# A nanobody against adrenodoxin-like protein

The surface this nanobody covers on adrenodoxin-like protein is a short acidic helix and the loops around it, with leucines and a phenylalanine among the charges. Every structure and binding effect described here is a computational prediction, and none has been measured.

Target sequence: MPSVTFILPDGSKKSYEAAEGETLLNLAHRNDPDLLEGACEGSLACSTCHVIVDPKFYDAVEMYNPISDEENDMLDLAFGLTETSRLGCQIKITKDIDGLCLTIPRGTRNISLDKQGND

Starting nanobody: DVQLVESGGGLVQPGGSLRLSCAASGDASSFRPMGWYRQAPGKQRELVATISFRRRTKYADSVKGRFTISRDNAKNTVYLQMNSLRPEDTAVYYCNAGVLTSSGYLEDYWGQGTLVTVSS

Computed backbone of the complex, before any changes:
């Protein structure tokens, strides 16, 4: 089972075992729904599953999950965008990226879709 | 507030090269897509090239292989290297940028334009 580590905005870490071929968004949702919002549920209509890929893994993630023009256009709308940013709904977790480490940026939520309004 | 300042235009012979620059004022992290458009006399403004913050590029078919767009996010500057210039490349070239607002929208900004003339 490929492992994935999320670094949260407060610096804490959460690690989970992924099913082969599972998206990062689905992994987050089934283990801790507060990790990633994913308001558009992978439809590339929002940027609320924005993650920052650890540079150590970036080339491997890109090789096995090439970024599309549609994802890239949506990333330009993401707050906290970096050179290694991706949308978690577009990353399928396989053994080829086992041990993947990524950071959840601050302020990634889509305010219009956040019913709590507090975060 | 936001300003885009183009430079590098001029007169060049066919087959020559020019490098256009567009310096953007303000916080570089807010400038997302940047690009170049051109408008020849009597024609509509057309896209030449765009580049995203993560440096993904798109080109008009008429310039592919001859023009290269690049950006320096630290300097908040976009460049257009124009090689193998042809008379039909003669136009006013405009810098364009989308600036991300706090509301999550891209707000379009345009430069004043720089003239490129390709003739013998």
């Amino acid at each position: 089972m490929p492992s994935v580590t999320f670094i949260l905005p407060d610096g804490s870490k959460k690690s989970y075992e992924a099913a082969e071929g599972e998206t990062l968004l689905n992994l987050a949702h089934r283990n801790d729904p507060d990790l990633l919002e994913g308001a558009c549920e992978g439809s590339l209509a929002c940027s609320t599953c924005h993650v920052i890929v650890d540079p150590k893994f970036y080339d491997a993630v890109e090789m096995y999950n090439p970024i599309s023009d549609e994802e890239n256009d949506m990333l330009d709308l993401a707050f906290g965008l970096t050179e290694t940013s991706r949308l978690g709904c577009q990353i399928k977790i396989t053994k080829d990226i086992d041990g993947l480490c990524l950071t959840i940026p601050r302020g990634t939520r889509n305010i219009s879709l956040d019913k709590q309004g507090n975060d | 507030d936001v300003q885009l300042v183009e430079s590098g235009g001029g007169l060049v012979q066919p087959g020559g090269s020019l490098r256009l620059s567009c310096a953007a004022s303000g916080d570089a992290s807010s400038f997302r897509p940047m690009g170049w458009y051109r408008q020849a006399p009597g024609k509509q403004r057309e896209l030449v090239a765009t580049i995203s913050f993560r440096r993904r590029t798109k080109y008009a078919d008429s310039v592919k292989g001859r023009f290269t767009i690049s950006r320096d996010n630290a300097k908040n500057t976009v460049y257009l290297q124009m090689n193998s210039l042809r008379p039909e490349d003669t136009a006013v070239y405009y810098c364009n940028a989308g600036v991300l607002t706090s509301s999550g929208y891209l707000e379009d900004y345009w430069g004043q334009g720089t003239l490129v003339t390709v003739s013998s």

Numbering runs sequentially along each chain, not by an antibody scheme. Each round makes substitutions in the parent sequence, meaning the best design so far.

## The CDR loops around target Leu77 and Leu81

Q: How would F53V/L100I change the interaction with the target?

A: It is predicted to weaken it greatly. In the parent, binder Phe53 (CDR2) rests against target Leu81 and Thr82, and binder Leu100 (CDR3) against target Leu77 and Phe79. Both replacements branch close to the backbone, which may spoil these fits, but the variant has no reliable pose to inspect.

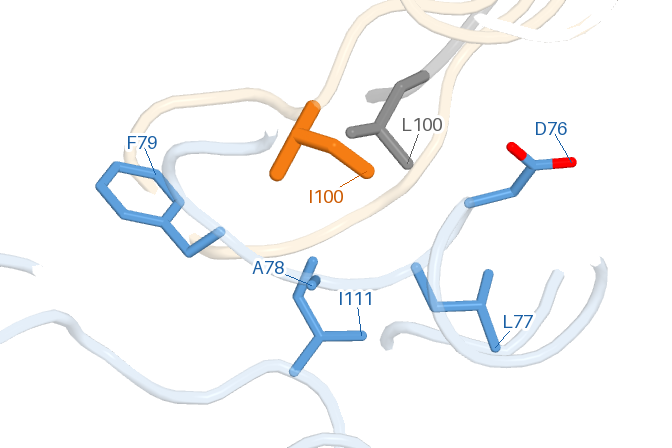
L100I near target Leu77 and Phe79, with the old side chain gray, the new one orange and target residues blue. Throughout, dashed lines are the polar contacts of just the one model drawn; the text goes by what most predictions agree on, which may be fewer bonds.

Q: What impact does R32K/R55Y have on binding strength?

A: Predicted strength falls sharply, and the placement of the binder becomes uncertain. Binder Arg32 (CDR1) hydrogen-bonds to the target backbone at Asp76 and Ala78 and lies against Asp76 and Leu81. Lysine keeps the charge but lacks arginine's flat, forked tip. Binder Arg55 (CDR2) also gives up its salt bridge with target Glu83, so either change could be responsible.

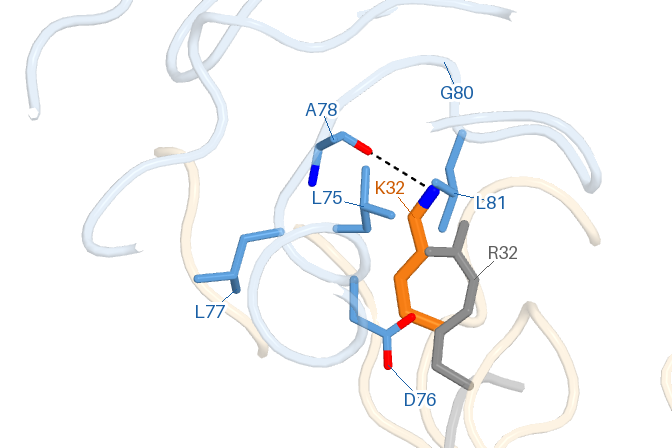
R32K near target Asp76, Ala78 and Leu81.

Q: In which direction does F53V alone push binding?

A: Nowhere much; the prediction stays put, and the parent is kept. Binder Val53 still meets target Leu81 but loses the Thr82 contact and a backbone hydrogen bond to Asp76. Binder Arg54 perhaps compensates, gaining a salt bridge with target Glu62 and contacts with Ile67 and Glu83. The first round's loss therefore points to L100I, alone or in combination.

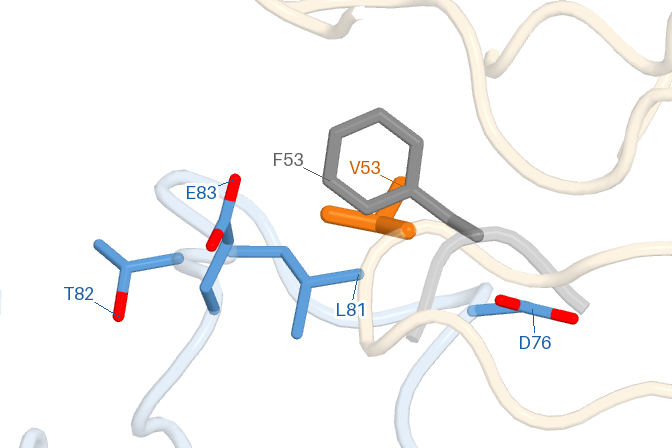
F53V near target Asp76, Leu81 and Thr82.

Q: How would F53I/S102G change the interaction?

A: It is expected to weaken it, and no dependable pose emerges. Isoleucine removes the binder's ring from target Leu81 and Thr82, while glycine replaces a CDR3 serine that only grazes target Phe79. Since valine is tolerated at 53, a looser CDR3 is one possible cause, though isoleucine may simply fit poorly.

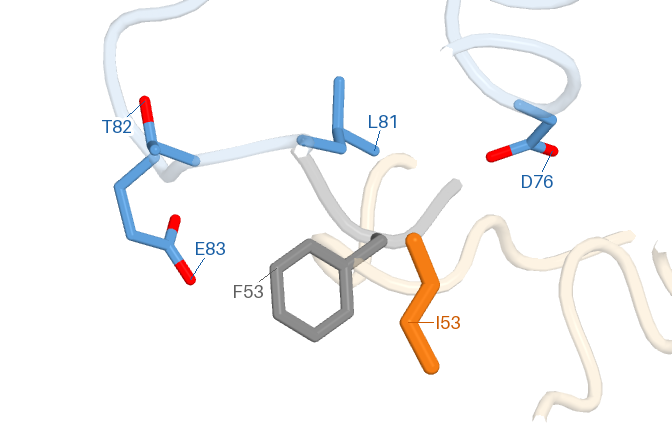
F53I near target Leu81 and Thr82.

## CDR1 and CDR2, from the acidic helix to target Glu83

Q: What impact does R55K have on binding strength?

A: Predicted strength increases, and Lys55 enters the parent sequence. Arginine and lysine at this binder position both form a salt bridge with target Glu83, so the contacts do not explain the gain.

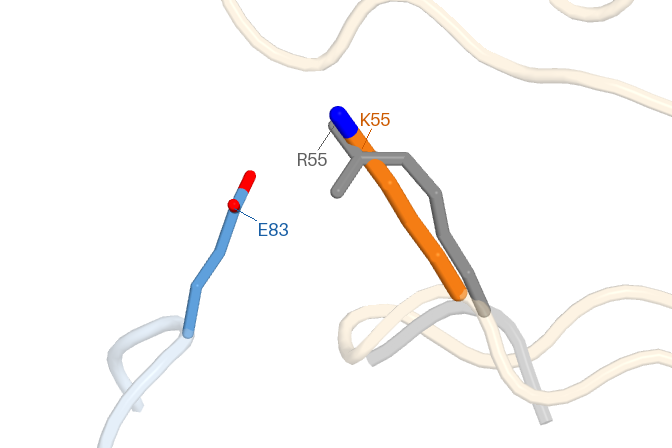
R55K beside target Glu83.

Q: In which direction does R32D/R56T push binding?

A: Steeply downward in the prediction, with no trustworthy pose. Aspartate at binder 32 cannot donate arginine's hydrogen bonds and would bring negative charge near target Asp76. Binder Arg56 (CDR2) lies against target Asp69 and Asn72 and forms a salt bridge with Asp69, which threonine cannot do. Removing two positive charges from an acidic interface is plausibly costly.

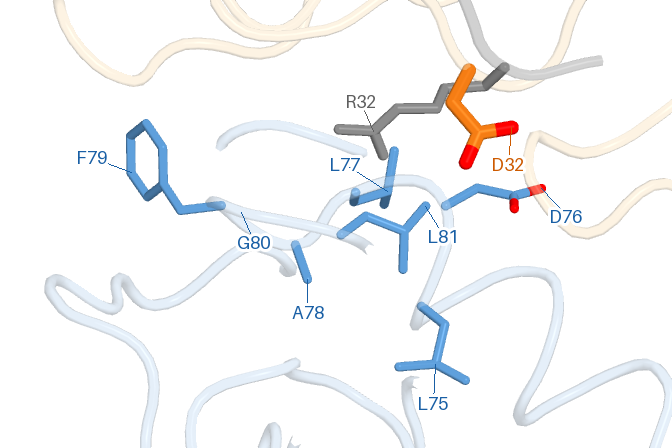
R32D near target Asp76, Ala78 and Leu81.

Q: How would R32I/F53Y change the interaction?

A: It is predicted to weaken it severely, again leaving the pose unresolved. Isoleucine at binder 32 cannot hydrogen-bond to the target backbone, and tyrosine at 53 adds a hydroxyl to the ring that meets target Leu81 and Thr82. Every variant lacking Arg32 fares badly, although each carries a second substitution.

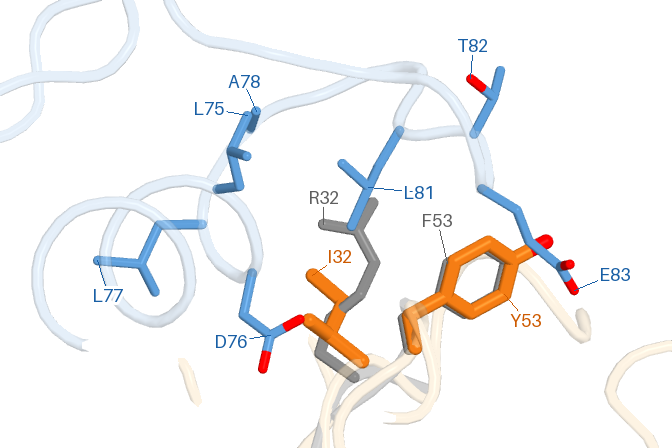
R32I/F53Y laid onto the earlier design's pose, near target Asp76, Ala78, Leu81 and Thr82.

Q: What impact does R54L have on binding strength?

A: Computed strength increases, and Leu54 is carried forward. Binder Arg54 (CDR2) hydrogen-bonds to target Tyr58 and the Ser85 backbone while touching Ile67 and Leu75. Leucine gives up those bonds and settles against Leu75 and Glu83; binder Phe53 also loses its backbone bond to target Asp76. A gain despite fewer hydrogen bonds suggests that this spot suits a compact nonpolar side chain.

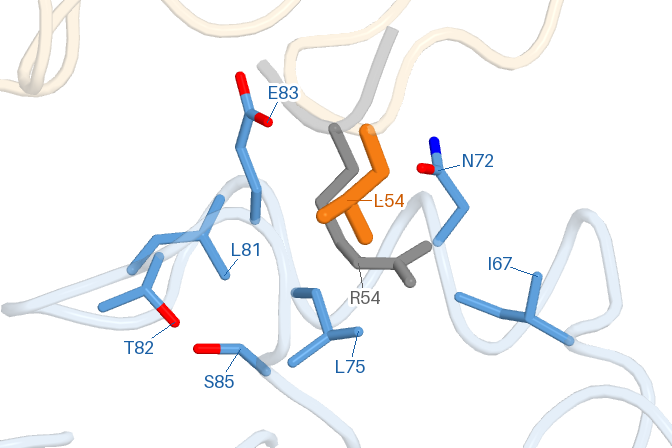
R54L among target Ile67, Leu75, Glu83 and Ser85.

Q: In which direction does S30N/S52T push binding?

A: Upward, as modelled, and both join the parent. Binder Thr52 (CDR2) keeps serine's hydrogen bond to target Asn72 and, with its extra methyl, also contacts Asp76. The binder backbone now bonds to target Asp76 at Phe53 and to Asn72 at Leu54, while binder Arg56 trades contact with target Ile67 for Asp73. Position 30 (CDR1) makes no lasting contact either way, so threonine is the likelier contributor, though it is not tested alone.

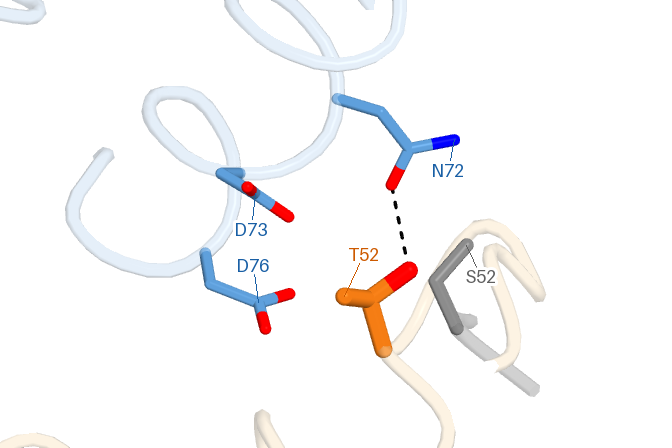
S52T near target Asn72, Asp73 and Asp76.

## CDR3 near target Phe79, and the other loops

Q: How would L100K/T101I change the interaction?

A: It is expected to weaken it greatly. Binder Lys100 still reaches target Phe79 but loses Leu77, and Ile101 drops threonine's faint contact with Phe79. A charged side chain probably suits this hydrophobic pair poorly, although the two substitutions cannot be separated.

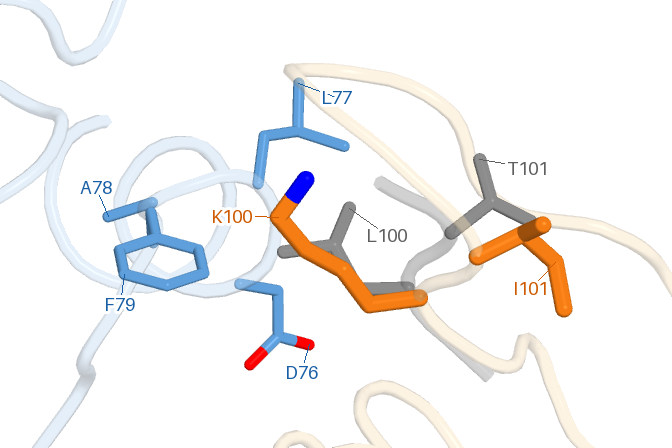
L100K/T101I near target Leu77 and Phe79.

Q: What impact does A28T/S102A have on binding strength?

A: Predicted strength is essentially unaffected, so the parent stays. Binder position 28 (CDR1) has no persistent target contact as either residue, and Ala102 brushes target Phe79 just as serine does. Both appear peripheral.

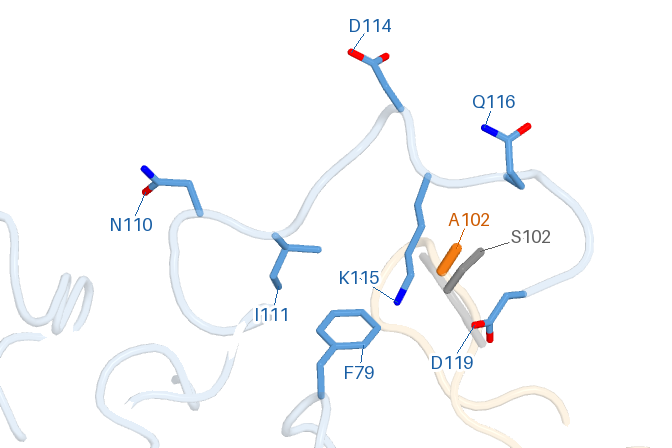
S102A near target Phe79 and Ile111.

Q: In which direction does K55Y/S103M push binding?

A: Upward in the model, and both are kept. In this parent, binder Lys55 no longer bridges to target Glu83 and only skims Asn72. Tyrosine both hydrogen-bonds to Glu83 and lies against it. Binder 103 (CDR3) merely swaps a glancing contact with target Phe79 for one with Ile111, so tyrosine is the more plausible source of the gain. Its fit here also casts suspicion on R32K in the second round.

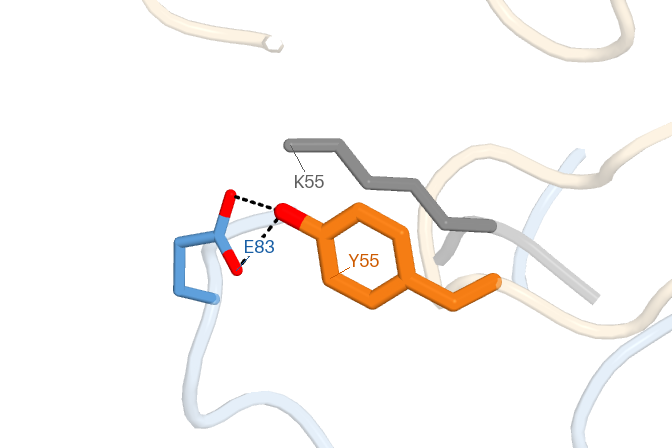
K55Y beside target Glu83.

Q: How would P33A change the interaction?

A: It is predicted to weaken it markedly. Binder Pro33 (CDR1) hardly contacts target Asp76, and alanine even gains a backbone hydrogen bond to it. However, binder Leu100 loses target Leu77. Proline's rigidity may hold the neighbouring loops in position, which its direct contacts would not reveal.

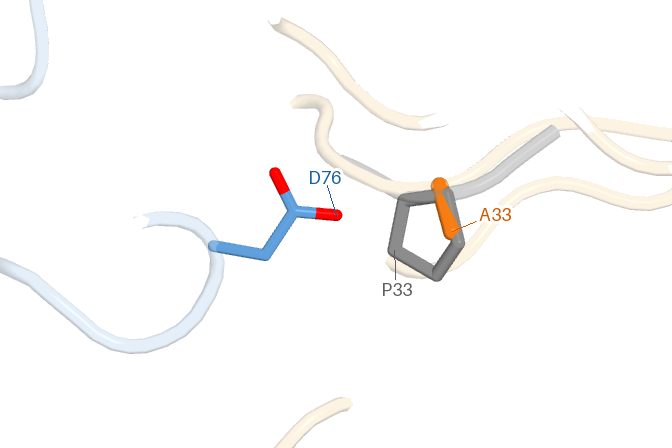
P33A beside target Asp76.

## CDR2 and CDR3 along the target helix

Q: What impact does L54N have on binding strength?

A: Computed strength drops steeply. Binder Asn54 hydrogen-bonds to the target's Thr82 backbone but loses leucine's packing on Leu75 and Glu83 and its backbone bond to Asn72. Binder Arg56 loses packing on target Asp69 and its bridge to Asp73, and binder framework Asn73 loses its bond to target Glu83. New contacts from binder Thr52 to target Asn72 and binder Lys58 to target Asp73 do not make up for this. Nonpolar packing at 54 seems to seat the whole loop.

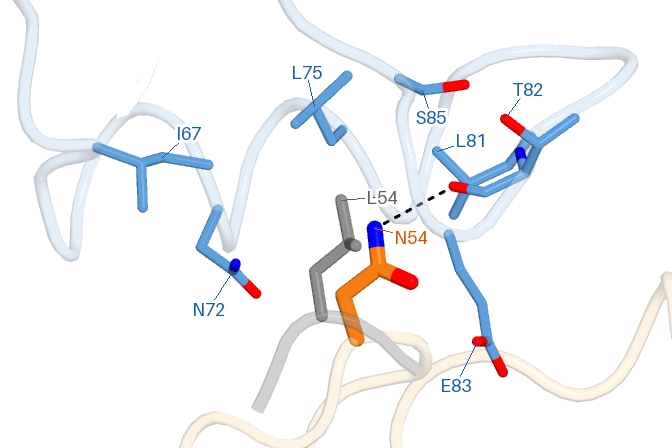
L54N among target Asn72, Leu75, Thr82 and Glu83.

Q: In which direction does Y55V push binding?

A: Far downward, by prediction. Binder Val55 makes no stable target contact, so tyrosine's hydrogen bond and packing with target Glu83 both vanish. The salt bridge to target Asp73 also passes from binder Arg56 to Lys58. Arginine, lysine and tyrosine can each reach Glu83 with a polar tip, whereas valine is probably too short and has no such group.

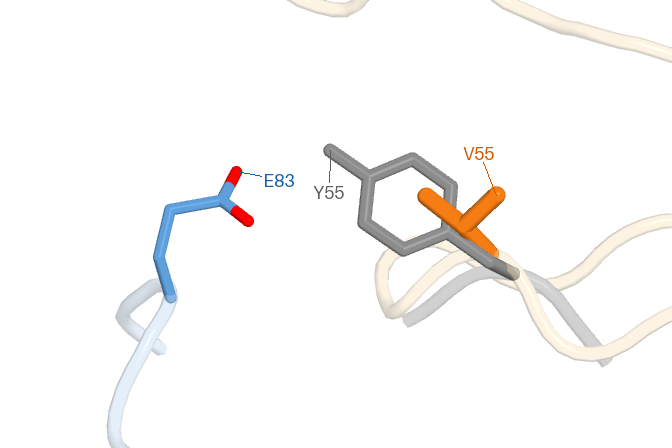
Y55V near target Glu83.

Q: How would T52S/L106F change the interaction?

A: It is expected to weaken it, so the parent stands. Binder Ser52 keeps the hydrogen bond to target Asn72 but loses contact with Asp76. Binder Phe106 (CDR3) meets target Leu77 as leucine does, yet binder Leu100 loses Leu77, perhaps crowded out by the ring. Binder Lys58 gains a salt bridge to target Asp73, but either substitution may account for the net loss.

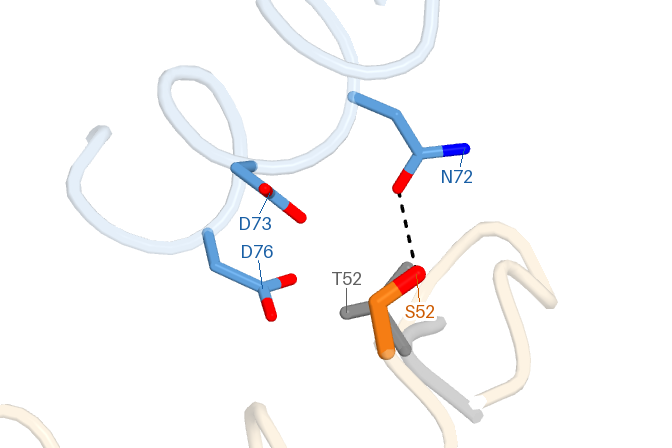
T52S near target Asn72 and Asp76.

## The whole interface

The best design carries S30N/S52T/R54L/R55Y/S103M. Its interface is modelled with confidence, and its predicted binding is far better than that of the starting nanobody.

Final nanobody: DVQLVESGGGLVQPGGSLRLSCAASGDASNFRPMGWYRQAPGKQRELVATITFLYRTKYADSVKGRFTISRDNAKNTVYLQMNSLRPEDTAVYYCNAGVLTSMGYLEDYWGQGTLVTVSS

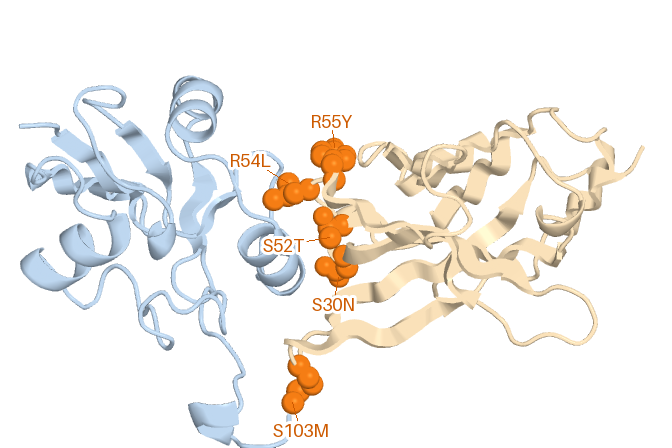
The final complex, with the target pale blue, the binder pale orange and side chains that differ from the start as orange spheres.

The predictions favor a CDR2 that mixes close packing with hydrogen bonds. They prefer threonine at binder 52 against target Asn72 and Asp76, leucine at 54 against Leu75, and tyrosine at 55 reaching Glu83, which binder Asn73 also bonds to. Binder 53 keeps a hydrophobic side chain on target Leu81, with valine about matching phenylalanine in the starting design.

They also favor keeping binder Arg32 on the target backbone at Asp76 and Ala78, binder Arg56 facing target Asp69 and Asp73, and binder Leu100 and Leu106 over target Leu77, with Leu100 also covering Phe79. The evidence for these four comes from paired substitutions and is less direct.

The changes to avoid, by these predictions, are a small polar residue at binder 54, a short nonpolar one at 55, the loss of Pro33 and probably a charge at 100. An added hydrogen bond or salt bridge is a poor trade when it costs packing against the target's leucines.